The starting design is a 91-residue minibinder whose three helices lie across the β-strands of its target, a YadA-like family protein from Avibacterium.

Target: MKDTDVTNLGQVKSMISGSESRLNSKIDKTDRKLRAGVAGATAIASIPQATMPGRGLVGLGVASYGGQNAVAVGYSRISDNNKVIIKLNAGTNSQGDYSVGAGIGYQW

Starting design: DLEKEEKRLVKELAREIKKFSELEAELEKSEKKHEAVKKVLKEMAKEFIKFAIEEIKEEDEPGYEKDIKELKKLIKIYRKFIKKLKKILAQ

Backbone model:
């Protein structure tokens, strides 16, 4: 004779435990990816800017945040008349995600 | 004149950057399209790195001619990846 009350309770407990484990894994993964995203942005922000008219700069940035890290490459250039600035950035992080960015400015 | 052309290209590049950003944001509303967008970002990052390496190697004349050349290259890169994002949107 099968004890259906015990069997049903055991099945429900197993399903709840499995769902909690999957949700915790998703939360942990999301947390790591967000932290890696912050590290990526920080790495890009750490790349030096060209400072001389008519000159370009290729630079590197590295960063850590919340146990994640990132590296980025940047290019910036100032026009000869010192009025236009361009920037390009690309980076990758410890979660395998990529970031790209560009900026343009005028100064006077 | 070359200064006028430079200013025109700066404005054109700004529009392409905005267009790319708006398309990418629209596509990320869908979880189904996330991996396709991630692949485009990876390819674009590689293209940006290639651009930077080529700029290290080039000896160009200074001035507006260099600015125009760089701006045209960047516009071309953005248009390439805008096309890829539009393709994903149409799926």
């Amino acid at each position: 004779m099968k004890d259906t009350d015990v069997t049903n309770l055991g099945q429900v407990k197993s399903m709840i435990s499995g769902s909690e484990s999957r949700l915790n894994s998703k939360i942990d993964k999301t947390d790591r990816k967000l932290r890696a995203g912050v590290a990526g942005a920080t790495a890009i922000a750490s790349i030096p800017q060209a400072t001389m008219p008519g000159r370009g700069l290729v630079g590197l940035g590295v960063a850590s945040y919340g146990g994640q890290n990132a590296v980025a490459v940047g290019y910036s250039r100032i026009s000869d008349n010192n009025k236009v600035i361009i920037k390009l950035n690309a980076g990758t992080n410890s979660q395998g995600d990529y970031s790209v960015g560009a900026g343009i400015g005028y100064q006077w | 004149d070359l200064e006028k052309e430079e200013k025109r290209l700066v404005k054109e590049l700004a529009r392409e950057i905005k267009k790319f950003s708006e398309l990418e944001a629209e596509l990320e509303k869908s979880e189904k399209k996330h991996e396709a967008v991630k692949k485009v970002l990876k390819e674009m990052a590689k293209e940006f790195i290639k651009f930077a390496i080529e700029e290290i190697k080039e000896e160009d004349e200074p001035g507006y001619e260099k600015d125009i050349k760089e701006l045209k290259k960047l516009i071309k890169i953005y248009r390439k990846f805008i096309k890829k994002l539009k393709k994903i949107l149409a799926q």

The binder's L13, I17, M44, F48, F51 and L74 cover a largely nonpolar surface that includes target L88, V100 and I104. Nearby, binder D67 and E70 form salt bridges with target R77. All structures and outcomes here are computed, and none has been measured. Each round edits the parent, the best design so far.

## Round 1: M44N/L74H

True or false: compared with the parent, M44N/L74H changes binding very little. False; predicted binding deteriorates sharply. In the parent, M44 rests on target V100 and L74 on target L88, but the edited binder cannot be placed reliably. Polar side chains probably suit this greasy patch poorly, though neither edit can be blamed alone.

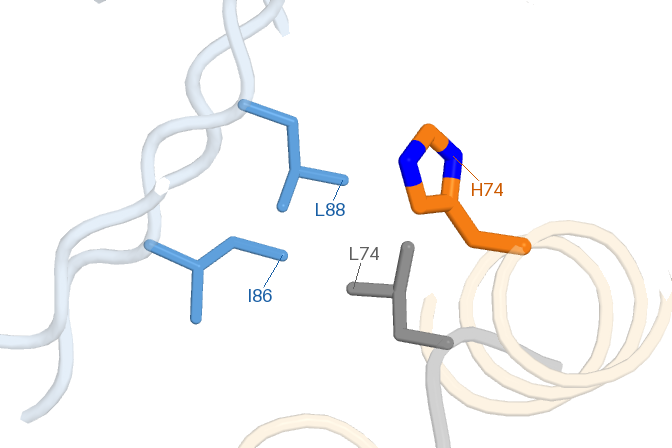
L74H beside target I86 and L88, with the old side chain gray, the new one orange and target residues blue. In every panel, a dashed line is a polar contact in that particular model; only those that persist from model to model count as bonds in the text.

## Round 2: E6D

Is this binder improved by E6D? It appears not; predicted binding hardly changes. The shorter aspartate only grazes target V84, where glutamate sat against it, and binder Y64 loses its hydrogen bond to target N81. Neither contact seems essential, and the parent stays.

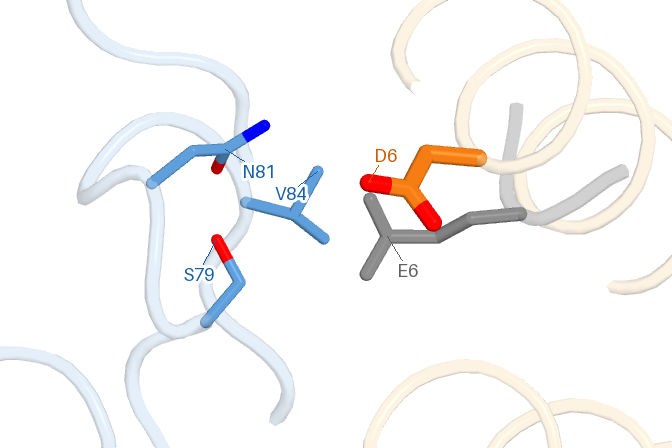
E6D near target S79, N81 and V84.

## Round 3: E70V

What does E70V do to binding? It greatly strengthens predicted binding. Valine gives up a hydrogen bond to target Y75 and a salt bridge to target R77, but lies against both, suggesting that this spot prefers nonpolar packing.

Elsewhere, binder A52 meets target V58, binder D60 pairs with target R55, and binder D67 hydrogen-bonds to the backbone of target D80. The positive charges of binder K66 and target R77 are also no longer close. This design becomes the parent.

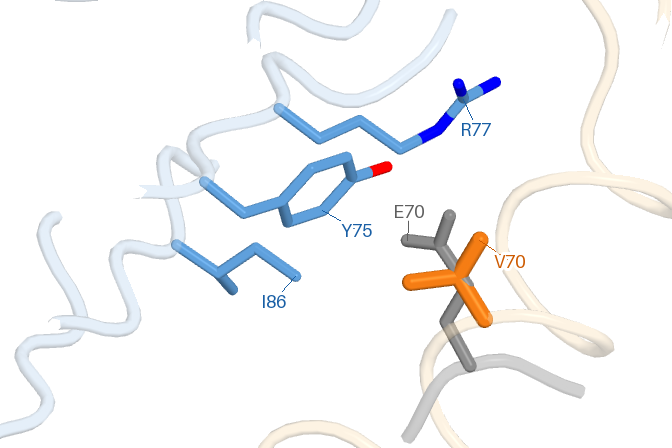
E70V with target Y75, R77 and I86.

## Round 4: D60N

True or false: D60N makes little difference to binding. True, as modelled. Salt bridges to target R55 and R77 give way to contact with target R55 and G56, including a hydrogen bond to the latter's backbone. The new contacts may offset the lost charge. The edit is not kept.

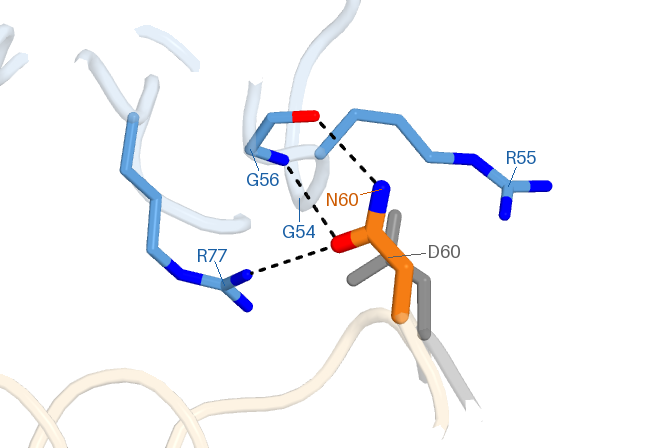
D60N among target G54, R55, G56 and R77.

## Round 5: F51L

Does F51L improve this binder? It appears not; computed binding is far worse. The phenylalanine on helix 2 spans target Y75 and L88, while leucine reaches only L88. The polar links gained in round 3 also vanish, so the ring may help seat the wider interface.

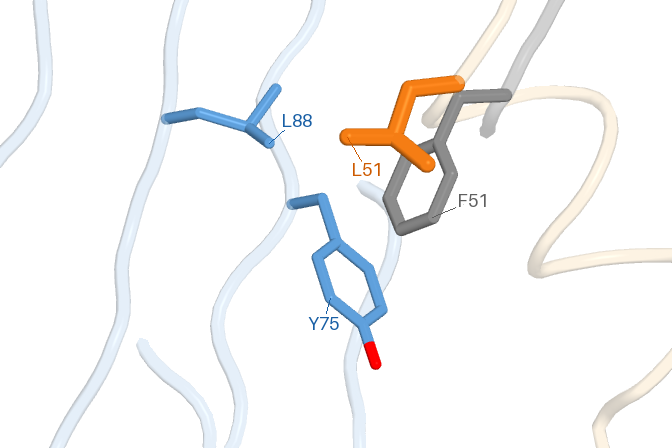
F51L next to target Y75 and L88.

## Round 6: V10W/K42D

What does V10W/K42D do to binding? It severely weakens predicted binding. The parent's V10 touches target V84 and its K42 lies on target Y98, whereas the variant finds no dependable pose. Tryptophan may be too bulky, or aspartate may be repelled by target D97; this round cannot separate the two.

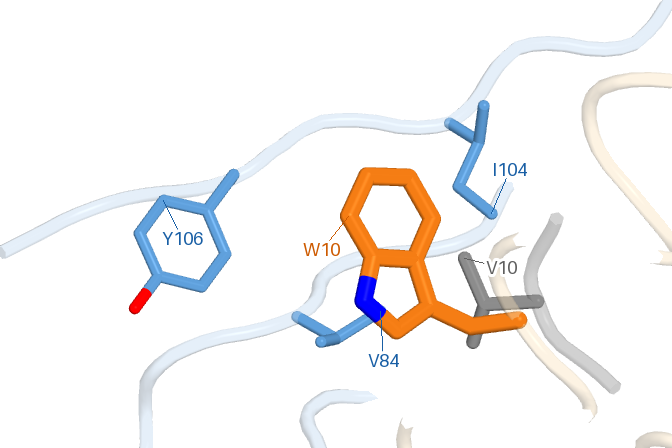
V10W with target V84, I104 and Y106.

## Round 7: V10I/K42R

True or false: V10I/K42R leaves binding much as it is. False; modelled binding deteriorates. Isoleucine still meets target V84 and arginine target Y98, but binder D60 loses its salt bridge to target R55. As in round 6, added bulk at position 10 may be unwelcome, though the local contacts do not explain the decline.

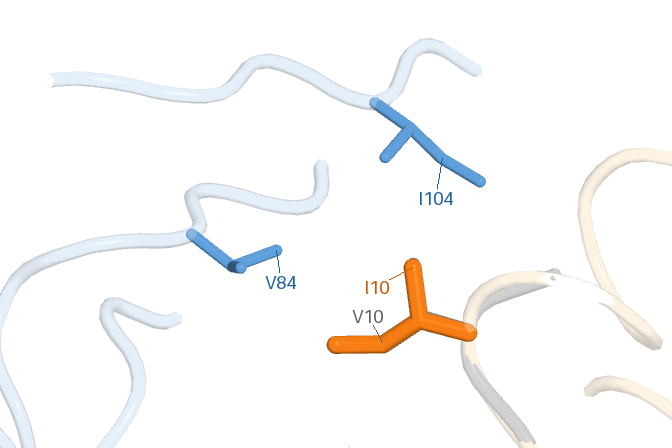
V10I beside target V84 and I104.

## Round 8: D67Q

Is the binder improved by D67Q? It appears not; predicted binding worsens. The aspartate on helix 3 pairs with target R77, touches target S79 and hydrogen-bonds to the backbone of target D80. Glutamine contacts only the arginine, with a hydrogen bond replacing the salt bridge. Both charge and short reach probably matter here.

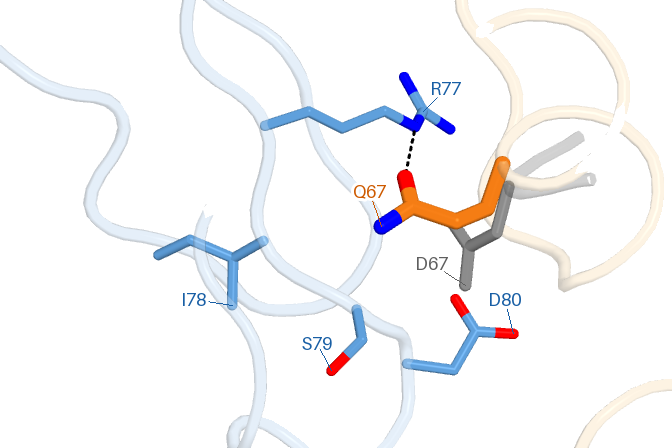
D67Q with target R77, I78, S79 and D80.

## Round 9: G63M

What does G63M do to binding? Nothing notable; computed binding holds steady. The loop glycine's backbone hydrogen bond to target D80 is replaced by methionine packing there. The backbone of binder Y64 picks up a bond to the same residue, perhaps compensating. The parent is unchanged.

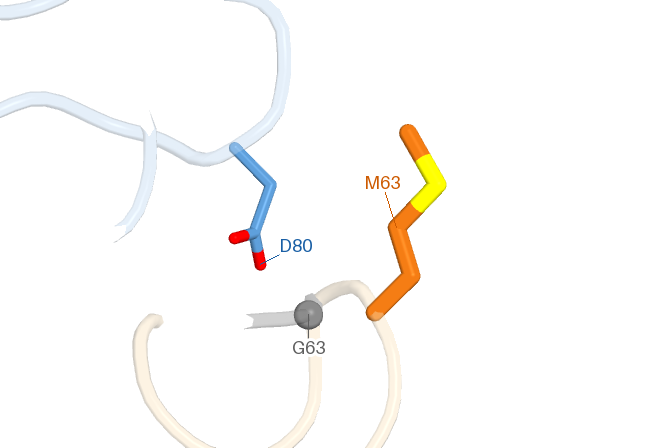
G63M beside target D80.

## Round 10: L13I/K38R

True or false: L13I/K38R barely alters binding. False; binding is predicted to deteriorate. Position 13 still touches target I104, but binder I17 no longer does. At position 38, a salt bridge with target D97 gives way to a hydrogen bond to the backbone of target G96. Either loss could contribute.

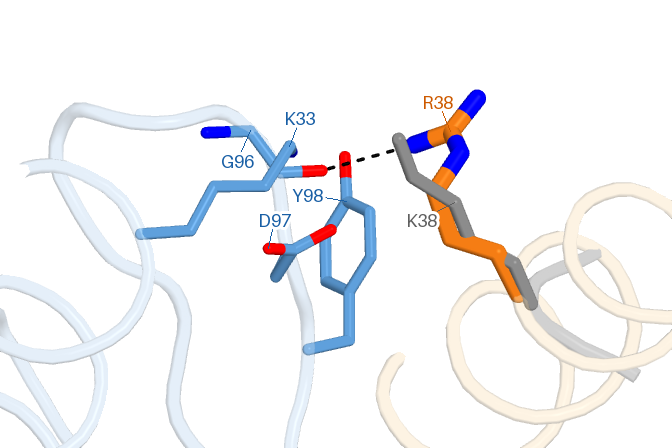
K38R near target K33, G96, D97 and Y98.

## Round 11: I56E/D60P

Does I56E/D60P make a better binder? It appears not; modelled binding worsens. Glutamate keeps the contact with target V58 but brings a charge to a nonpolar partner. Proline touches target R55 without aspartate's salt bridges. Since D60N is tolerated, the new charge or a stiffer loop may matter more than those lost bridges.

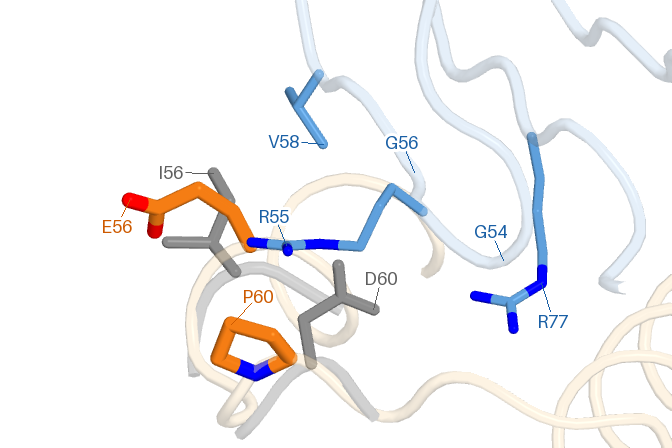
I56E/D60P with target G54, R55, G56, V58 and R77.

## Round 12: I56M

What does I56M do to binding? It strengthens binding in the prediction. Old and new side chains both rest on target V58, so the contacts do not explain the gain; flexible, unbranched methionine may simply fit more snugly. I56M joins E70V in the parent.

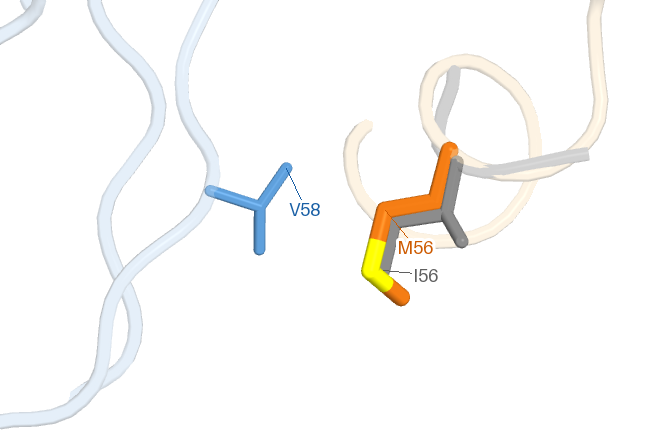
I56M against target V58.

## Round 13: A52E

True or false: A52E has little effect on binding. False; expected binding falls steeply. Alanine sits against target V58, while glutamate instead meets target V73, G74 and Y75. A long, charged side chain is probably hard to accommodate where helix 2 lies close to the sheet.

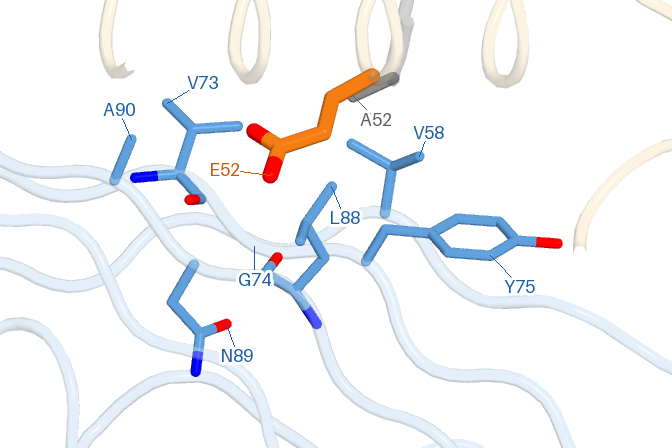
A52E amid target V58, V73, G74, Y75 and L88.

## Round 14: K7E/Y64L

Is this binder improved by K7E/Y64L? It appears so; predicted binding strengthens. Position 7 has no steady target contact before or after. Leucine only brushes target D80 and N81, losing tyrosine's hydrogen bond to the latter, and binder L74 leaves target L88. These contacts do not account for the gain, and neither edit can be credited alone. Both enter the parent.

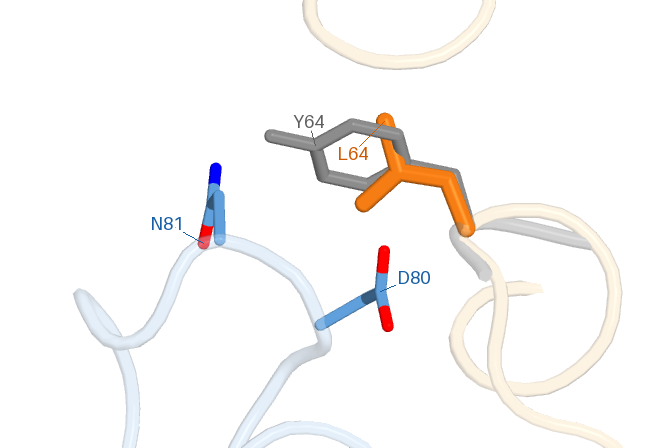
Y64L near target D80 and N81.

## Round 15: I49T

What does I49T do to binding? Nothing notable, by prediction. Threonine, β-branched like isoleucine, keeps the contact with target V73. Binder L74 regains target L88 while binder F48 loses target N89, possibly an even trade. The parent keeps I49.

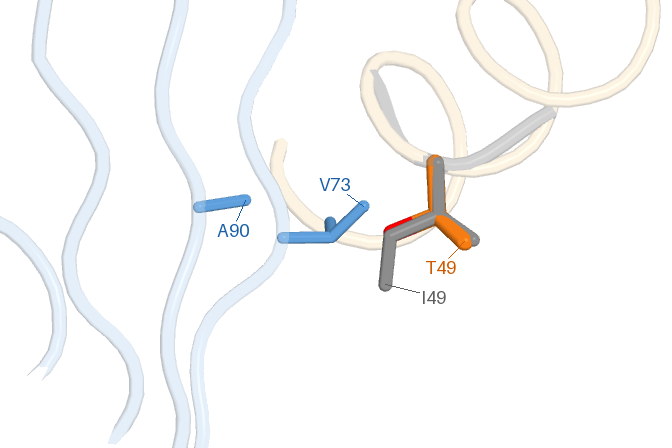
I49T with target V73 and A90.

## Round 16: F48M

True or false: F48M changes binding very little. True; computed binding is about the same. Methionine covers target L88, A90 and V100 as phenylalanine does, missing only target N89. A large nonpolar side chain seems sufficient even without a ring. The parent keeps F48.

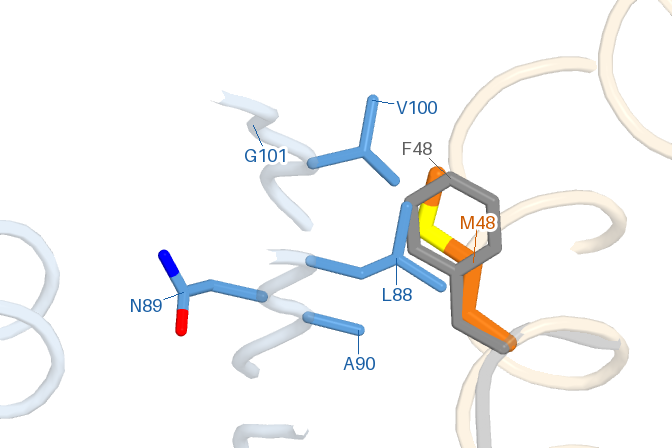
F48M over target L88, N89, A90, V100 and G101.

## The resulting design

The best design carries K7E/I56M/Y64L/E70V and is predicted to bind far better than the start, with a confidently modelled interface.

Final design: DLEKEEERLVKELAREIKKFSELEAELEKSEKKHEAVKKVLKEMAKEFIKFAIEEMKEEDEPGLEKDIKVLKKLIKIYRKFIKKLKKILAQ

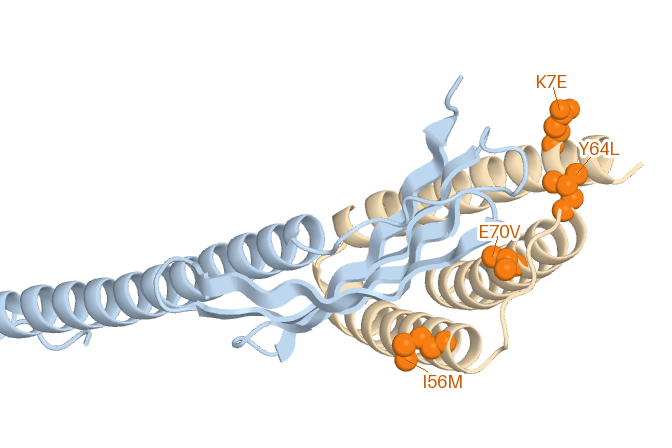
The whole final complex, with the target pale blue, the binder pale orange and side chains that differ from the start as orange spheres.

## What this target wants

The predictions favor a nonpolar face against the target's strands, carried largely by helix 2. That means a large hydrophobic residue at binder position 48, an aromatic ring at 51 spanning target Y75 and L88, and a small residue at 52 with methionine at 56 over target V58. Binder V10, L13 and I17 extend this face to target I104.

Around target R77, they favor valine over glutamate at binder position 70 but a charged aspartate at 67, so each salt bridge needs judging separately. Binder positions 6, 49, 60 and 63 tolerate the single edits tried, and K7E/Y64L helps as a pair.

They argue against glutamate at binder position 52, leucine at 51, and making 44 and 74 polar together. Paired edits at 10 and 42, 13 and 38, or 56 and 60 also fare worse, even where the swaps look conservative.